The target was a HypC/HybG/HupF family hydrogenase formation chaperone from Pseudomonadota.

Target sequence: MCIGIPMQVIEQRDLMALCRGRGREEMVNTMLIGPQEPGTWILNFIGSAREVLSEAEAKQTNDALDALEQIMNSDGEVDVDTYFADLADPNRKPGSFPGDQG

Starting nanobody, numbered sequentially along the chain: QWQLVESGGGLVQAGGSLRLSCTASGFPISSHWMAWYRQTAGNEREWVAFINAKDRPLYAKSVKGRFTISRDNAKNTVYLQMNSLKPEDTAVYYCATARADYSTGEAYSYWGQGTPVTVSS

Backbone model:
């Protein structure tokens, strides 16, 4: 199962766009959604832009991914089973956890 | 079968205007992005304008402020209003879209036959 990655369009070239997100740059096919202005957030699934995201949607998705990364990298004493009890999702993310101290 | 047919091209003097039309059949344009491209002899096709399904347009720098893309979903037709035309706008203009499979992320392009535009100095 592939997870969509929020990325920001840097430069559109015909139907391919150079995008940046989560520490990487990638040429992303935008044929599904069409060309996008620089600065537009898109959801990248395996090199294909599937939807346009608002800034708020992109932030929410990146915050969730950041929290997951913190949990996966933590040696902390977080009760994963209790924390994920409210996330009864058939596509449950491994170690998805808001680990920020906020 | 998805088809796109352009019309409205012709000869016009510099500073003049033309309105191109692209009528689609086989699919509703209301659910798809639509684009205009142009091509001069011996060159690659150049993207000109784009309009998404929510009517948000995007323009190439060379035409921004002079060209306007729009659509009429009831007529299944997309338009390109070209104002303040320059000899550099001389090209064959093509309408384009894509048929997408969201489950696989694959997409296939569809193009019209083109409508020639000549801008004389």
């Amino acid at each position: 199962m592939c997870i969509g990655i929020p990325m920001q369009v840097i430069e559109q070239r015909d139907l391919m766009a150079l995008c940046r997100g989560r520490g990487r740059e990638e040429m992303v096919n935008t044929m599904l959604i069409g060309p996008q202005e620089p600065g537009t957030w898109i959801l990248n699934f395996i090199g294909s832009a599937r939807e346009v995201l608002s800034e708020a949607e992109a932030k929410q998705t990146n915050d969730a991914l950041d929290a997951l990364e913190q949990i996966m990298n933590s040696d902390g004493e977080v009760d994963v089973d209790t924390y994920f009890a409210d996330l009864a999702d058939p596509n449950r993310k491994p170690g998805s956890f808001p680990g920020d101290q906020g | 079968q998805w088809q796109l047919v352009e019309s409205g091209g012709g000869l016009v003097q510099a500073g003049g205007s033309l309105r191109l039309s692209c009528t689609a059949s086989g699919f509703p344009i209301s659910s798809h992005w639509m684009a205009w491209y142009r091509q001069t002899a011996g060159n690659e096709r150049e993207w000109v304008a784009f309009i998404n399904a929510k009517d948000r347009p995007l323009y190439a720098k060379s035409v921004k402020g002079r060209f306007t893309i729009s659509r009429d979903n009831a007529k299944n037709t997309v338009y390109l209003q070209m104002n303040s035309l320059k000899p550099e706008d001389t090209a064959v203009y093509y309408c384009a879209t894509a048929r997408a499979d969201y489950s696989t992320g694959e997409a296939y392009s569809y193009w019209g036959q083109g409508t020639p535009v000549t801008v004389s100095s």

All structures and binding outcomes here were predicted by a computer model, and none was measured.

The first variant carried Ala107Val in CDR3. Ala107 had no assignable contacts, because the starting nanobody could not be placed reliably on the target. Predicted affinity decreased. The placement stayed uncertain with valine, leaving no structural explanation.

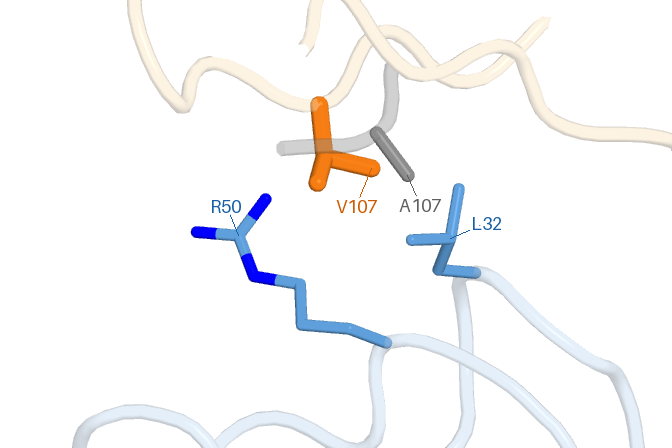
Ala107Val near target Leu32 and Arg50, with the old binder overlaid on the new pose, the old side chain gray, the new one orange and target residues blue. The close-ups each come from a single predicted structure, whose polar contacts are dashed; the description keeps to bonds found in a majority of the models.

Ala100Leu enlarged another CDR3 alanine with no known partner. Predicted binding was weaker than for the parent sequence, still the starting design. The added hydrophobic bulk produced no dependable binding mode.

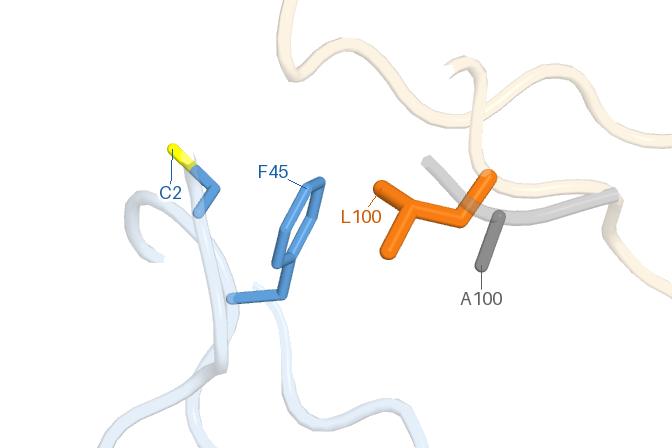
Ala100Leu near target Cys2 and Phe45, with the old binder overlaid on the new pose.

Next, Phe50Trp and Arg56Asn in CDR2 were combined with Ser109Tyr in CDR3, all at positions with undefined contacts. This variant was inferior by the score. It added aromatic surface and removed a positive charge without settling the complex, and the effects could not be separated.

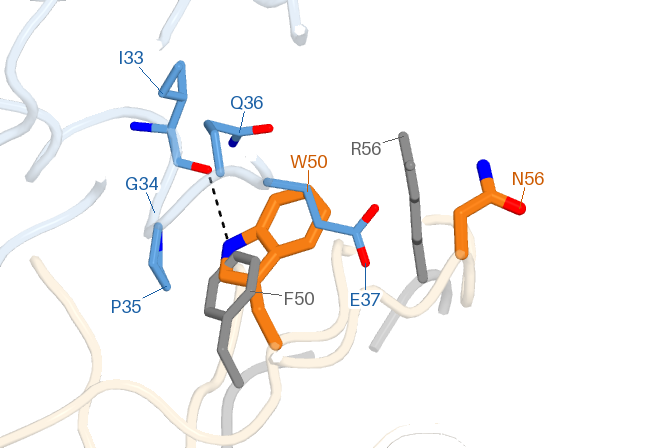
Phe50Trp and Arg56Asn beside the target stretch from Ile33 to Glu37.

Tyr59Phe removed the hydroxyl from a CDR2 tyrosine whose partners were likewise unknown. The mutation was predicted to weaken binding, though the modelled complex was too uncertain to show why.

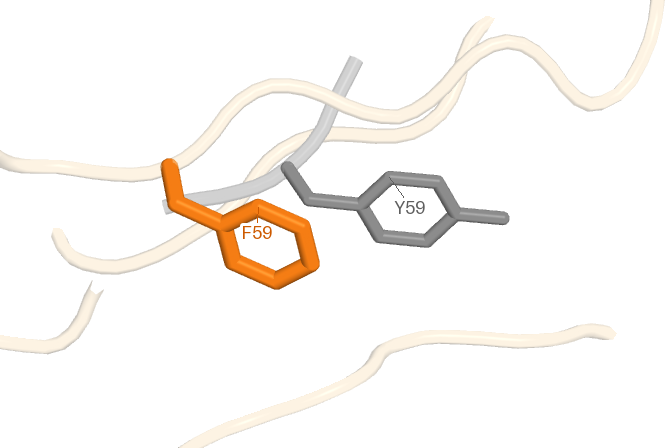
Tyr59Phe, with no target residue close enough to be drawn.

Tyr102Trp, Gly105Ala and Tyr108Ala changed three CDR3 residues that had no established contacts. Predicted affinity was lower. Redistributing bulk along the loop left the docking unresolved, and no single mutation could be blamed.

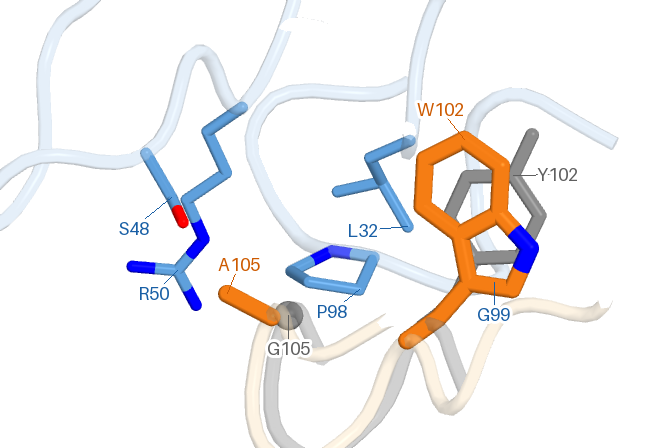
Tyr102Trp and Gly105Ala near target Leu32, Ser48 and Arg50, with the old binder overlaid on the new pose.

Leu58Gly removed the side chain of a CDR2 leucine, again with no assignable partner. Predicted affinity increased greatly, and this variant became the parent sequence. The nanobody now sat in a well-defined position on the target loop from Met31 to Glu37. Gly58 itself only grazed target Glu37, so the gain probably came from something other than a new contact. Leucine may have obstructed the approach to the loop, or glycine may have let the CDR2 backbone adopt a better-fitting shape.

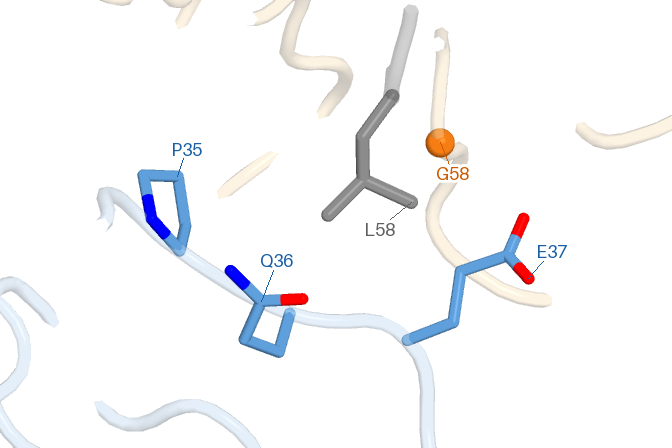
Leu58Gly beside target Pro35, Gln36 and Glu37.

Ala107Val was then tried on the Gly58 background, where Ala107 rested against target Met31. Predicted affinity was essentially unchanged, and alanine was kept. Valine reached both Met31 and Leu32 of the target, but the binder's Tyr102 lost its packing against Leu32, so one hydrophobic contact may simply have replaced another. The same mutation had been unfavorable in the starting design, a reminder that an outcome depends on its background.

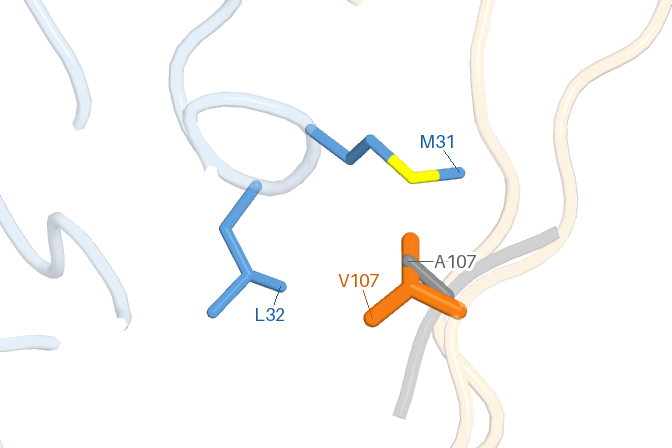
Ala107Val with target Met31 and Leu32, the old binder overlaid on the new pose.

Trp33Phe altered a CDR1 residue that hydrogen-bonded to the backbone of target Met31 and lay against Met31, Ile33, Gly34 and Pro35. Predicted binding was much weaker, and the nanobody no longer had a reliable placement. Phenylalanine is aromatic, but it is smaller and lacks the indole NH, so it probably could neither cover the loop nor hold its backbone.

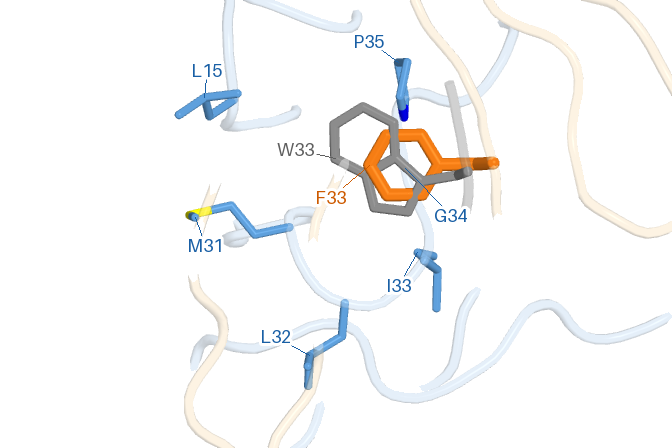
Trp33Phe with target Leu15 and the loop from Met31 to Pro35.

Another variant combined Trp33Tyr, Phe50Met and Tyr59Leu. In the parent sequence, Trp33 held the target loop around Met31, Phe50 leaned on target Pro35 and Gln36, and the backbone of Tyr59 hydrogen-bonded to target Glu37. Predicted affinity decreased sharply. No trustworthy complex remained. Tyrosine can donate a hydrogen bond, but with different geometry from tryptophan, and that mismatch may have contributed alongside the loss of two other aromatic rings.

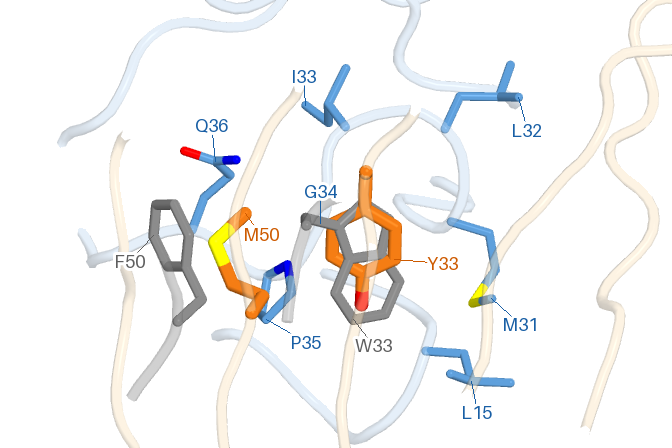
Trp33Tyr and Phe50Met with target Leu15 and the loop from Met31 to Gln36.

Gly58Asn put a small polar side chain where glycine had brushed target Glu37. The result was inferior to the parent sequence by the score. Asn58 packed against Glu37, while the binder's Phe50 left target Gln36 and picked up Ile33 and Gly34. As with leucine, a side chain here may have disturbed the seating of CDR2, even though this one made contact.

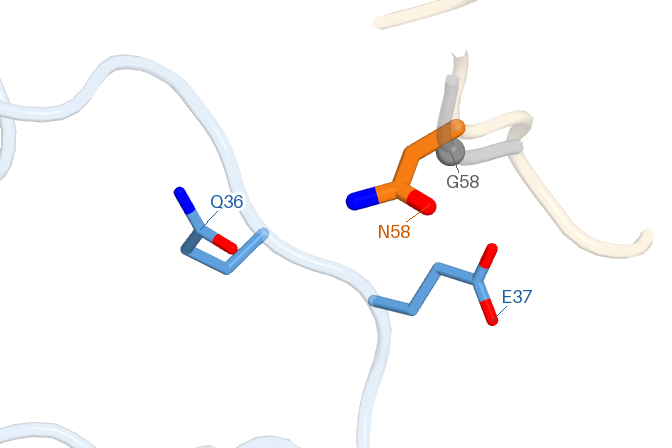
Gly58Asn beside target Gln36 and Glu37.

Trp33Met, Phe50His and Ala100Tyr came together. Trp33 and Phe50 had covered much of the target loop, while Ala100 made only glancing contact with target Leu32. The combination was predicted to weaken binding greatly, and its pose was too uncertain to read. Losing the indole was a plausible cause, although a more polar ring at 50 or extra bulk at 100 could also have mattered.

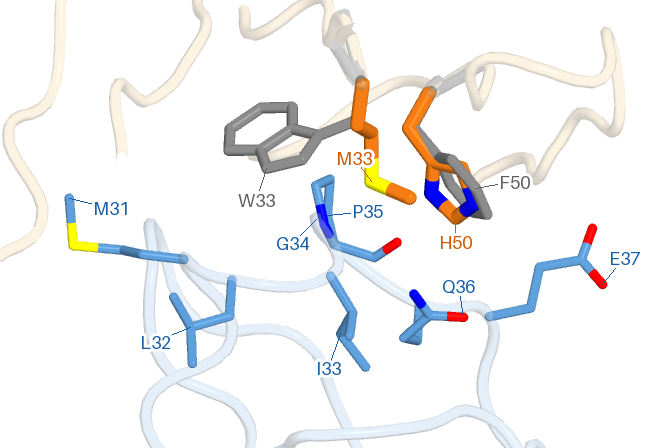
Trp33Met and Phe50His along target Met31 to Glu37, with the variant overlaid on the earlier design's pose.

The next variant carried Gly58Arg, Ala98Asn and Tyr102Arg. Gly58 had skimmed target Glu37, Ala98 had sat against target Met31, and Tyr102 had both packed against target Leu32 and hydrogen-bonded to its backbone. Predicted affinity was far lower.

Arg58 now hydrogen-bonded to target Gln36 and lay against Glu37, Asn98 bonded to the backbone of target Met31, and the backbone of Arg102 bonded to target Arg50. The binder's Phe50 changed partners just as it had with Asn58. The new polar contacts apparently did not make up for that shift and the lost packing on Met31 and Leu32, though no mutation's share was isolated. Interface hydrogen bonds often yield little, because both partners must first give up bonds to water.

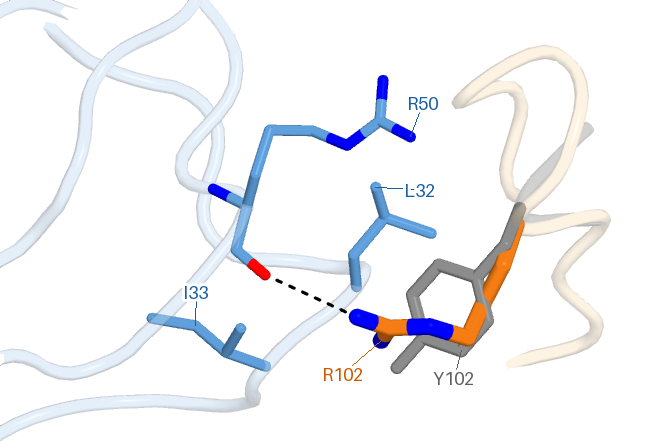
Tyr102Arg with target Leu32, Ile33 and Arg50.

Trp33Arg exchanged the ring lying across target Met31, Ile33, Gly34 and Pro35 for a flexible, charged side chain. Predicted binding was far weaker, with no credible docking. Arginine has hydrogen-bond donors, but its charge probably suited this nonpolar patch poorly.

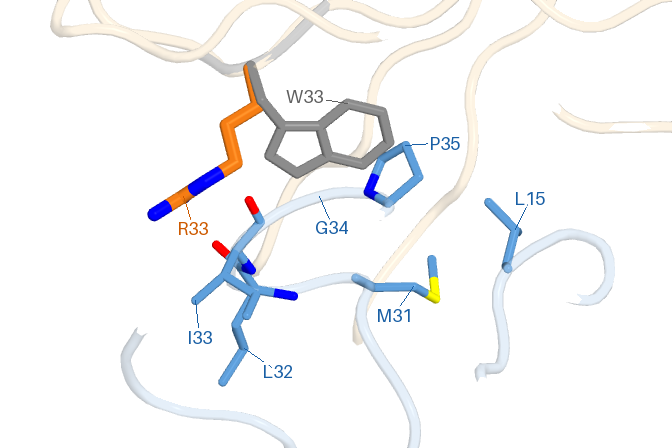
Trp33Arg near target Leu15 and Met31 to Pro35, with the variant overlaid on the earlier design's pose.

Trp33Ser placed a small hydroxyl side chain at the same loop-facing position. Predicted affinity decreased steeply, and the binding mode again became unclear. Serine was presumably too short to replace either the packing or the hydrogen bond to target Met31.

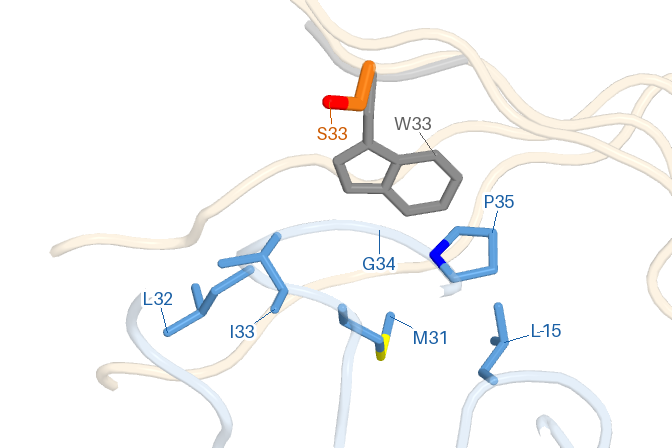
Trp33Ser near target Leu15 and Met31 to Pro35, with the variant overlaid on the earlier design's pose.

Ile29Val, Asp55Gly and Tyr108Ser made one change in each CDR. Ile29 and Asp55 had no persistent target contact, and Tyr108 only just reached target Met31. Predicted affinity was higher, so all three joined Gly58 in the parent sequence. Val29 and Gly55 still had no steady partner, and Ser108 remained at the fringe of Met31, so these contacts did not explain the gain. Smaller side chains may have eased the loops into place, but none could be credited individually.

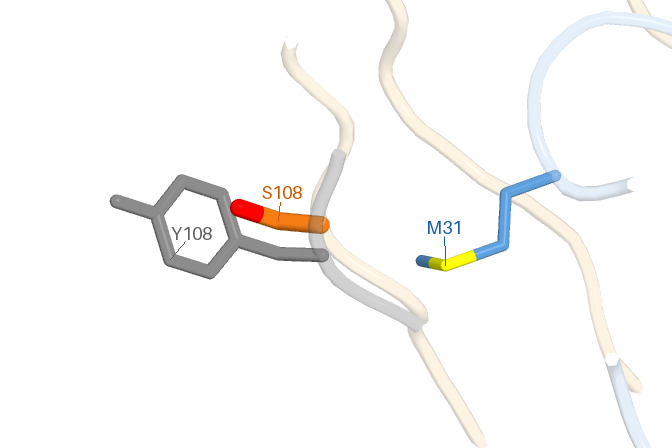
Tyr108Ser beside target Met31.

Trp33Leu, Lys54Asn and Ala100Phe were made on this new parent sequence. There, Trp33 retained its hydrogen bond and packing on the target loop, Lys54 had no stable partner, and Ala100 nestled against target Leu32. The variant was greatly inferior by the score. The nanobody docked differently, with Leu33 against target Leu32, Ile33 and Arg50, Phe100 against target Ser48 and Arg50, and Asn54 grazing target Glu51. Given the single mutations at position 33, loss of tryptophan probably contributed to the move.

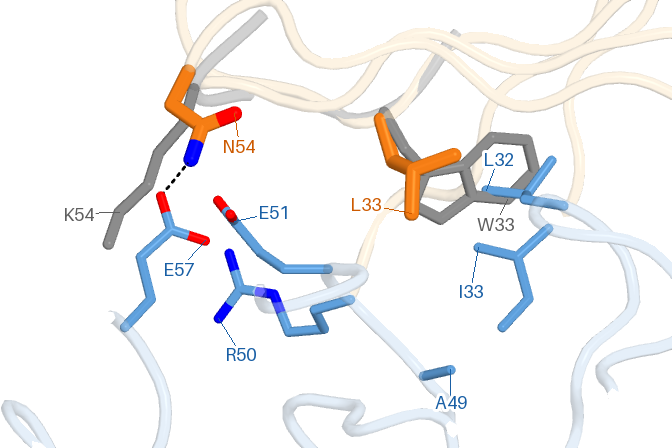
Trp33Leu and Lys54Asn near target Leu32, Ile33, Arg50 and Glu51, with the old binder overlaid on the new pose.

Ala53Asn, Tyr59His and Tyr102Met were also combined. Ala53 had no consistent contact, and Tyr59 bonded through its backbone to target Glu37. Tyr102 packed against target Leu32, hydrogen-bonded to that residue's backbone, and used its own backbone to bond to target Arg50. Predicted binding was weaker. Asn53 found no partner and His59 preserved the backbone bond, whereas Met102 kept none of the tyrosine's contacts. That made position 102 the likeliest cause, although it was not changed alone.

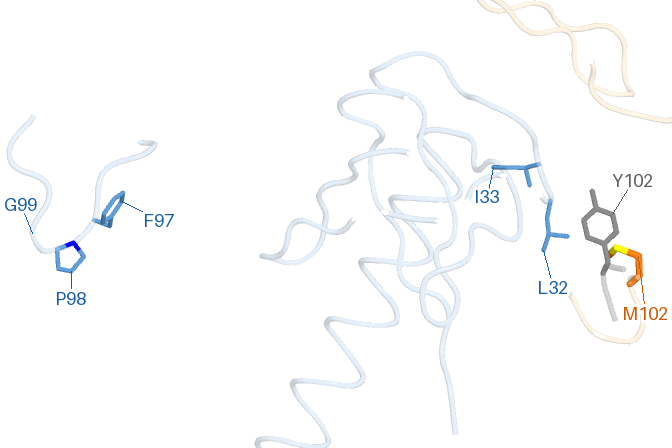
Tyr102Met with target Leu32, Ile33 and Phe97 to Gly99.

The best design overall carried Ile29Val, Asp55Gly, Leu58Gly and Tyr108Ser. Its predicted binding was far stronger than that of the starting nanobody, and its interface was modelled with confidence.

Final sequence: QWQLVESGGGLVQAGGSLRLSCTASGFPVSSHWMAWYRQTAGNEREWVAFINAKGRPGYAKSVKGRFTISRDNAKNTVYLQMNSLKPEDTAVYYCATARADYSTGEASSYWGQGTPVTVSS

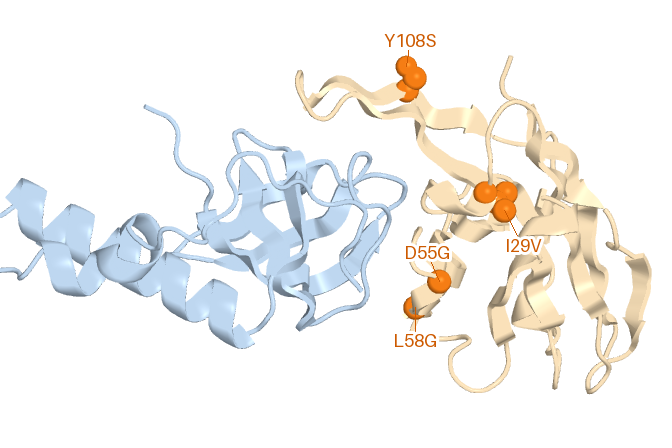
The whole final complex, with the target pale blue, the binder pale orange and side chains that differ from the start as orange spheres.

For this target, the predictions favored a binder that fitted closely against the loop from Met31 to Glu37. The clearest preferences were glycine at binder position 58, probably for room or flexibility, and tryptophan at 33, which combined broad packing with a hydrogen bond to the target backbone. Phe50 supplied an aromatic face for target Pro35 and Gln36. In CDR3, the small nonpolar Ala98, Ala100 and Ala107 met target Met31 and Leu32, with valine tolerated at 107 once Gly58 was present, while Tyr102 offered Leu32 both a ring and a hydrogen bond.

Framework residues completed the modelled interface, although none was varied. The binder's Trp47 lay against target Gln12 and Pro35 to Glu37, and Trp111 against target Leu15. The target's acidic residues had complementary partners: Asp14 formed a salt bridge with binder Arg45 and bonded through its backbone to Tyr37, while Glu37 paired with binder Lys64 and the backbone of Tyr59.

The predictions thus favored keeping those aromatic and charged contacts, along with Val29, Gly55 and Ser108 as a set. They argued against replacing Trp33, restoring a side chain at 58, or trading the packing on target Met31 and Leu32 for polar contacts.